Researcher: Which surface of the target does this binder cover?

Modeller: The target is a RelE/ParE family toxin from a type II toxin-antitoxin system. The 89-residue minibinder covers its N-terminal helices and a neighbouring strand, where hydrophobic side chains lie among charged ones. All structures here are computed, so every effect on binding is a prediction, not a measurement.

Researcher: The target sequence is: MLRELLRLPRPVVERIQQTVESLSLDPRPPGAKKLTAREGYRVRVGNYRILYLVEDKSKLVRIYRLGDRKDVYR

The starting binder, our first baseline, is: SEELERRAFERAVEEAGRLARELARENPDVPIPFAPFFIEGVPEYEIQVPTRGDYSPEERRRALRLGRRLYRAFLRFYDENLAELRRAQ

Computed backbone of the complex, before any changes:
């Protein structure tokens, strides 16, 4: 994921980072969708998707995948 | 070119690791986003962020500022190392 981020335009990386920060404030925002075929949630950033888990017991958000909407669910 | 990118990435990770250790030492009370990856080699697909439940608004703002500082430093290290490696070719 981090190595893949280096291949994106820096403005896109900045938007993704801002979205990641907002999950700290609200890990289940109105735009989040609970996934059915795998664990966790997704939020959208333009054409990109962030897949993440919410660990309520430890109060952490784990981002486990980032990708273009066409490829991220593979 | 892919080899140079890989080398630049590895160098940037090492430099960011030194910064992450310094920031963690100075701020033991909050988690720092990205720091576990740079310090311990946690898989790169996991980014831990503080949630509202365990931290005050002030603590969360500081944690997020530290994480932003760390990731931006990493990007700068990567760009600088890649440029240096390309010039040395």
């Amino acid at each position: 994921m981090l190595r893949e981020l280096l291949r994106l335009p820096r403005p896109v990386v900045e938007r993704i980072q801002q979205t990641v920060e907002s999950l700290s404030l609200d890990p289940r925002p109105p735009g989040a969708k609970k996934l059915t075929a795998r664990e966790g949630y997704r939020v959208r950033v333009g054409n990109y998707r962030i897949l993440y888990l919410v660990e309520d017991k430890s109060k952490l958000v784990r981002i486990y995948r980032l990708g273009d909407r066409k490829d991220v669910y593979r | 070119s892919e080899e140079l990118e890989r080398r630049a990435f590895e160098r940037a990770v090492e430099e960011a690791g030194r910064l992450a250790r310094e920031l963690a030492r100075e701020n033991p009370d909050v988690p720092i986003p990205f720091a576990p990856f740079f310090i311990e080699g946690v898989p790169e697909y996991e980014i831990q962020v503080p949630t509202r439940g365990d931290y005050s608004p002030e603590e969360r703002r500081r944690a997020l500022r530290l994480g932003r500082r760390l990731y931006r430093a990493f990007l700068r290290f990567y760009d600088e190392n890649l440029a240096e490696l390309r010039r040395a070719q």

What does F34->N do in a binder loop?

Modeller: It scores level with the baseline. F34 rests against target Q17, whereas N34 has no lasting partner. That ring contact seems dispensable here, but the edit brings no advantage and F34 stays.

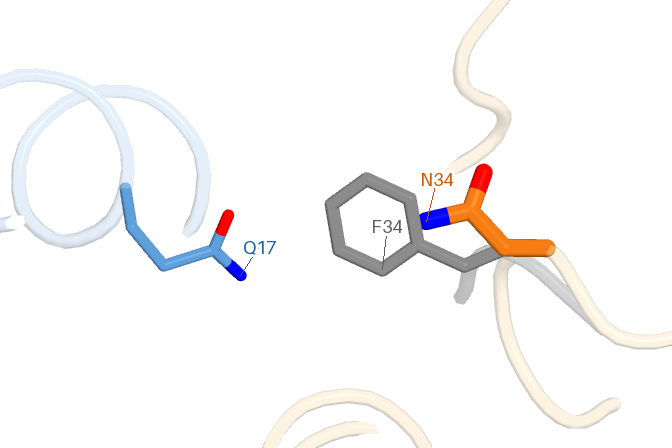
F34->N beside target Q17, with the old side chain gray, the new one orange and target residues blue. Here and below, any dashes link polar atoms that lie close in one sampled model; the text counts only contacts that most of the models share.

Researcher: What about V49->W in the binder's strand, together with R60->W in its third helix?

Modeller: Predicted binding is essentially unchanged. V49 touches target S24 and V61, while the larger W49 reaches Q17, V20, E21 and S24 and makes a backbone hydrogen bond with V61. W60 settles against target S24, which the arginine only grazes. However, binder I47 loses target I63, so gains and losses may cancel. Neither edit is kept.

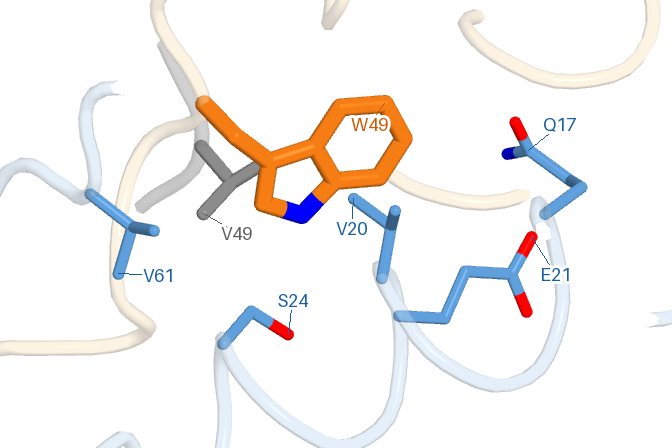
V49->W with target Q17, V20, E21, S24 and V61.

Researcher: And F37->N in the second helix, with Y45->D in a loop?

Modeller: The pair gives a large predicted gain and becomes the baseline. N37 contacts target L2, as F37 does. Y45 lies against target Y64, but D45 only skims M1, I63 and Y64. Elsewhere, binder R6, P33 and F34 pick up target R3, S24 and V20, respectively. Shedding the rings may let the binder seat better, though this step cannot separate the two edits.

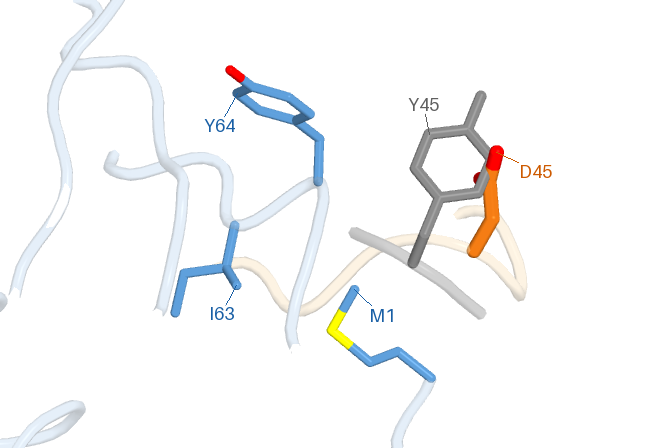
Y45->D with target M1, I63 and Y64.

Researcher: How does L75->G fare in the third helix?

Modeller: It is expected to hurt. L75 leans on target R10, and glycine has no side chain to replace that contact. Its flexibility may also weaken the helix. L75 stays.

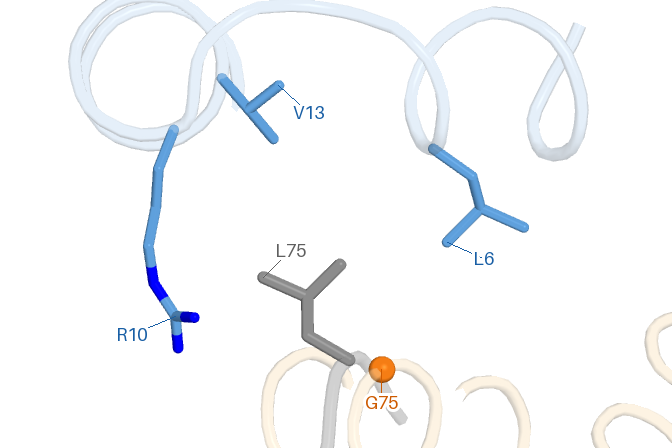
L75->G with target L6, R10 and V13.

Researcher: What happens with the loop edit E44->Y?

Modeller: It scores far below the baseline and is dropped. E44 forms a backbone-to-backbone hydrogen bond with target M1, while Y44 merely brushes M1 and L2. Binder N37 also loses target L2. Tyrosine has the same backbone groups, so its ring probably shifts the loop out of bonding position.

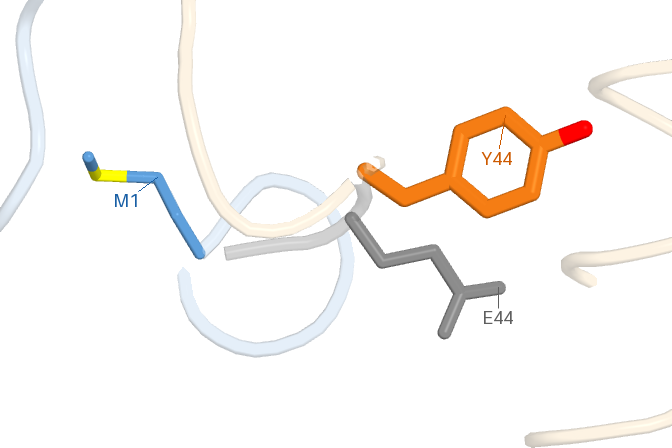
E44->Y beside target M1.

Researcher: And R68->K, in the third helix?

Modeller: That design is much less likely to bind, by the model, so R68 remains. The arginine lies against target E21 and forms a salt bridge with it, but lysine hardly reaches E21 or Q17. The charge is the same, which suggests that arginine's reach and broad hydrogen-bonding head matter here.

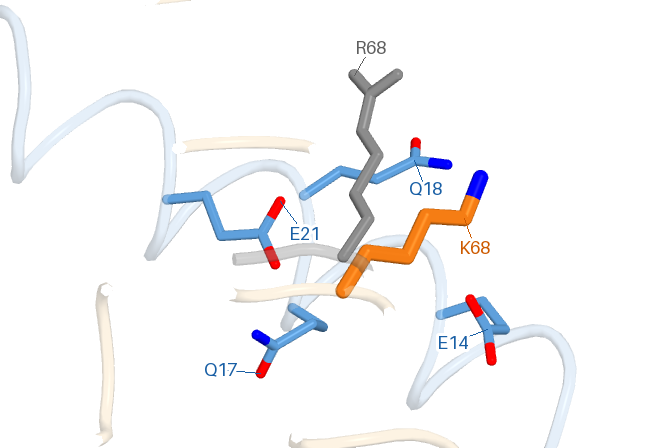
R68->K with target E14, Q17, Q18 and E21.

Researcher: What does D45->F do in its loop?

Modeller: It is predicted to diminish binding sharply. Neither side chain engages the target much, with F45 only grazing M1, but binder P33, F34 and N37 lose target S24, V20 and L2. A ring with little to bury itself against may disturb how the binder sits. D45 is retained.

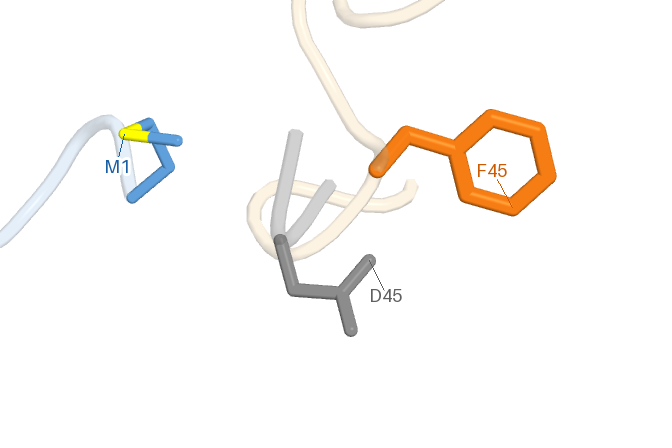
D45->F beside target M1.

Researcher: How about I47->P in the strand, with T51->L in the loop after it?

Modeller: Together they bring a large predicted loss, and both are discarded. I47 nestles against target M1, L2 and I63 and bonds to the I63 backbone, whereas P47 contacts only R62. T51 hydrogen-bonds to the backbones of target S24 and K59, whereas L51 just skims L60 and V61. Proline lacks the amide hydrogen used in strand pairing, and leucine lacks threonine's hydroxyl, so either edit could be responsible.

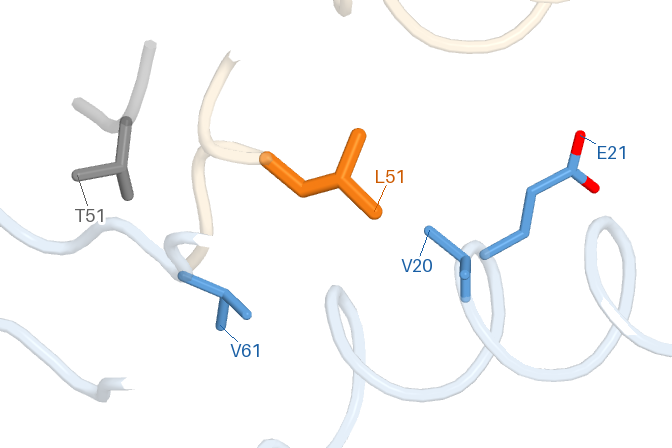
T51->L with target V20, E21 and V61, the old binder overlaid on the new pose.

Researcher: What comes of Y71->F in the third helix?

Modeller: It scores above the baseline and is carried forward. Both rings sit against target V13 and Q17, so the contacts do not explain the difference. Possibly this partly hydrophobic spot suits a ring with no hydroxyl to pull away from water.

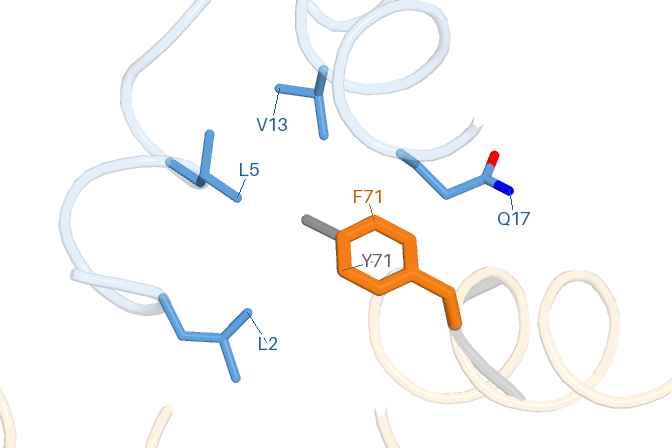
Y71->F with target L2, L5, V13 and Q17.

Researcher: And E2->G, in the first helix?

Modeller: The prediction hardly moves, and E2 stays. Its backbone hydrogen bond with target R3 gives way to a glancing touch, and binder E5 loses its salt bridge to target R7. These contacts at the helix tip appear to contribute little.

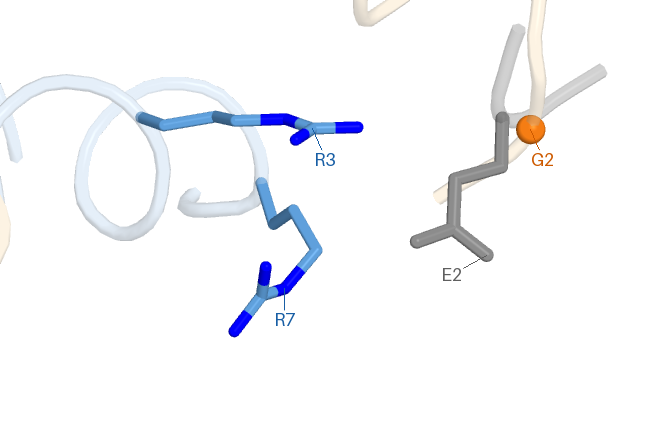
E2->G with target R3 and R7.

Researcher: What does Y78->F do in the third helix?

Modeller: It is expected neither to help nor to hurt. Either ring covers target L6, so the hydroxyl seems unimportant at this position. The baseline keeps Y78.

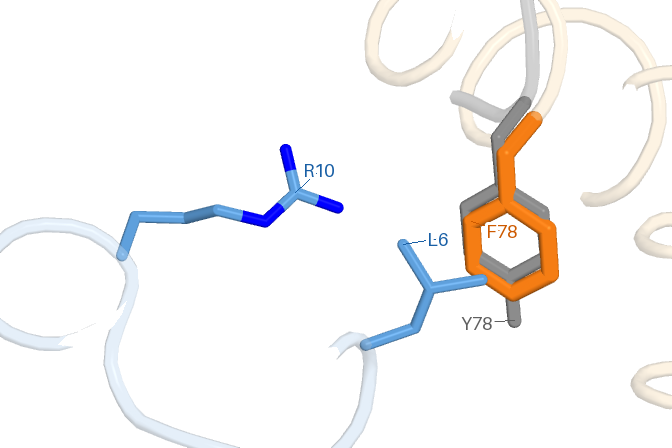
Y78->F with target L6 and R10.

Researcher: How does the loop edit D45->L compare?

Modeller: It scores below the baseline and is set aside. Like aspartate, leucine scarcely meets target M1, while binder Q48 loses target R62, and binder V49 and T51 lose their packing against V61. Together with the tyrosine and phenylalanine variants, this suggests that the loop prefers a small, charged residue to a bulkier, more hydrophobic one.

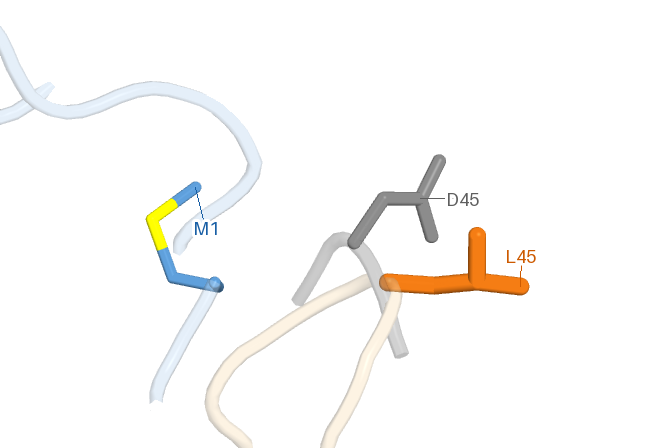
D45->L beside target M1.

Researcher: What about N37->E in the second helix, plus E46->D just before the strand?

Modeller: The pair is expected to hurt considerably, so neither is adopted. E37 gives up N37's contact with target L2. D46 touches target R62 and Y64 but lacks E46's salt bridge to R62. A charge near leucine could be unfavorable, as could a shorter acid, and their shares are unresolved.

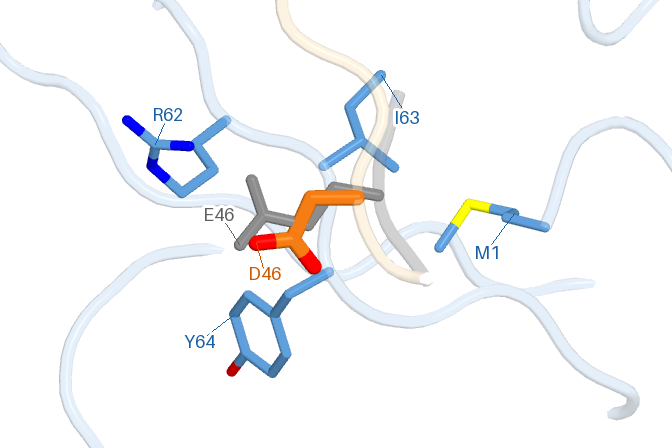
E46->D with target M1, R62, I63 and Y64.

Researcher: And R52->L, in the loop after the strand?

Modeller: This edit is predicted to boost binding and joins the baseline. R52 only brushes target S24 and L25, whereas L52 rests on S24 and forms a backbone-to-backbone hydrogen bond with it. Nearby, binder T51 gains target P27, and binder D54 forms a salt bridge with target K59. Leucine may help the loop settle closer to this surface.

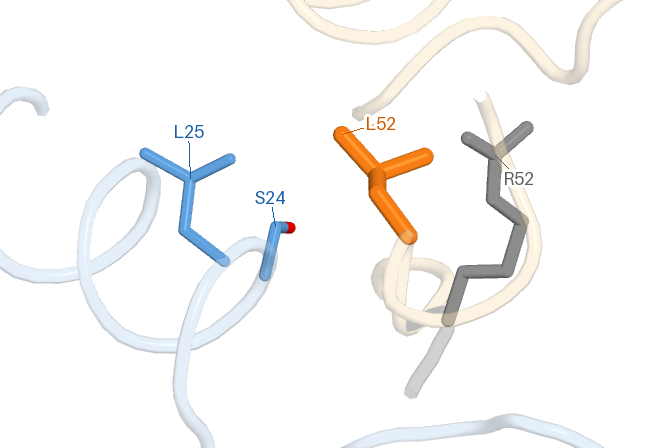
R52->L with target S24 and L25.

Researcher: What happens with I47->Y in the strand?

Modeller: By the model, that design is less likely to bind. Y47 keeps target M1, L2 and the backbone bond with I63, and adds V20 and a hydrogen bond to Q17. But it loses L5, and binder Q48 loses target L60. Isoleucine probably fits this hydrophobic patch better than a long, polar-tipped ring, and it stays.

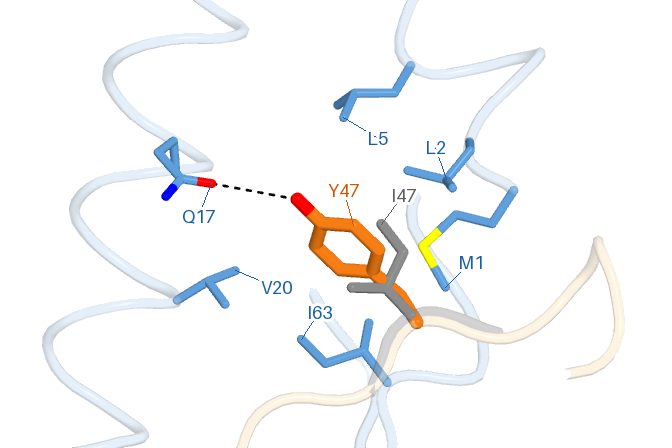
I47->Y with target M1, L2, L5, Q17, V20 and I63.

Researcher: And N81->H, in the third helix?

Modeller: It scores about the same as the baseline. Neither residue makes a lasting contact with the target, which fits the neutral result. N81 remains.

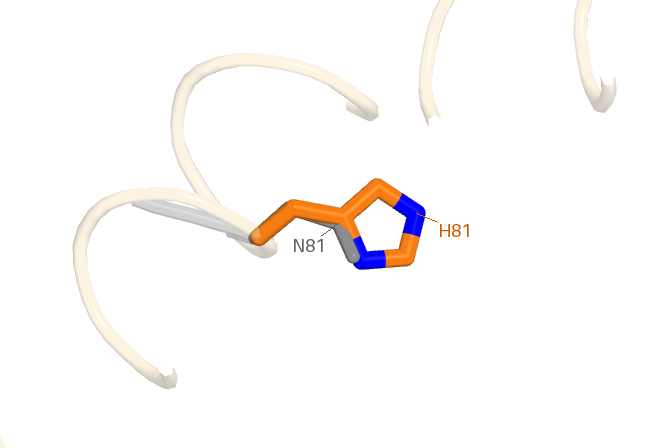
N81->H, with no target residue close enough to draw.

Researcher: Which design comes out best overall?

Modeller: The one carrying F37->N, Y45->D, Y71->F and R52->L. It scores far above the start, and its interface is predicted with confidence.

Its sequence is: SEELERRAFERAVEEAGRLARELARENPDVPIPFAPNFIEGVPEDEIQVPTLGDYSPEERRRALRLGRRLFRAFLRFYDENLAELRRAQ

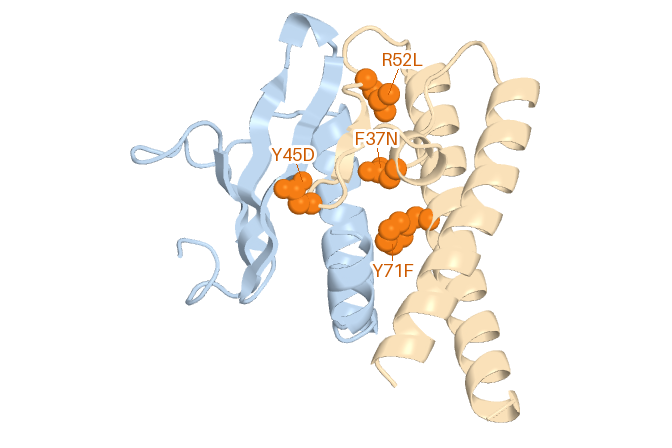
The final complex, with the target pale blue, the binder pale orange and side chains that differ from the start as orange spheres.

Researcher: So what does this target want from a binder?

Modeller: The predictions favor backbone pairing along the target's strand, with binder I47, V49 and T51 bonding to target I63, V61 and K59. On either side, binder E44 and L52 hold the backbones of target M1 and S24. They also favor hydrophobic cover for the target's helices: isoleucine at binder position 47, phenylalanine at 71 and leucine at 75, with either tested ring at 78. Long charged side chains complete the fit, with binder R68 reaching target E21 and, less certain in importance, binder E46 reaching target R62.

They disfavor bulky hydrophobic residues in place of binder D45, tyrosine at 44 or 47, lysine at 68 and glycine at 75. Proline in the strand is also suspect, though it appears only alongside another edit. Overall, a side chain that preserves the surrounding fit seems preferable to one that simply touches more of the target.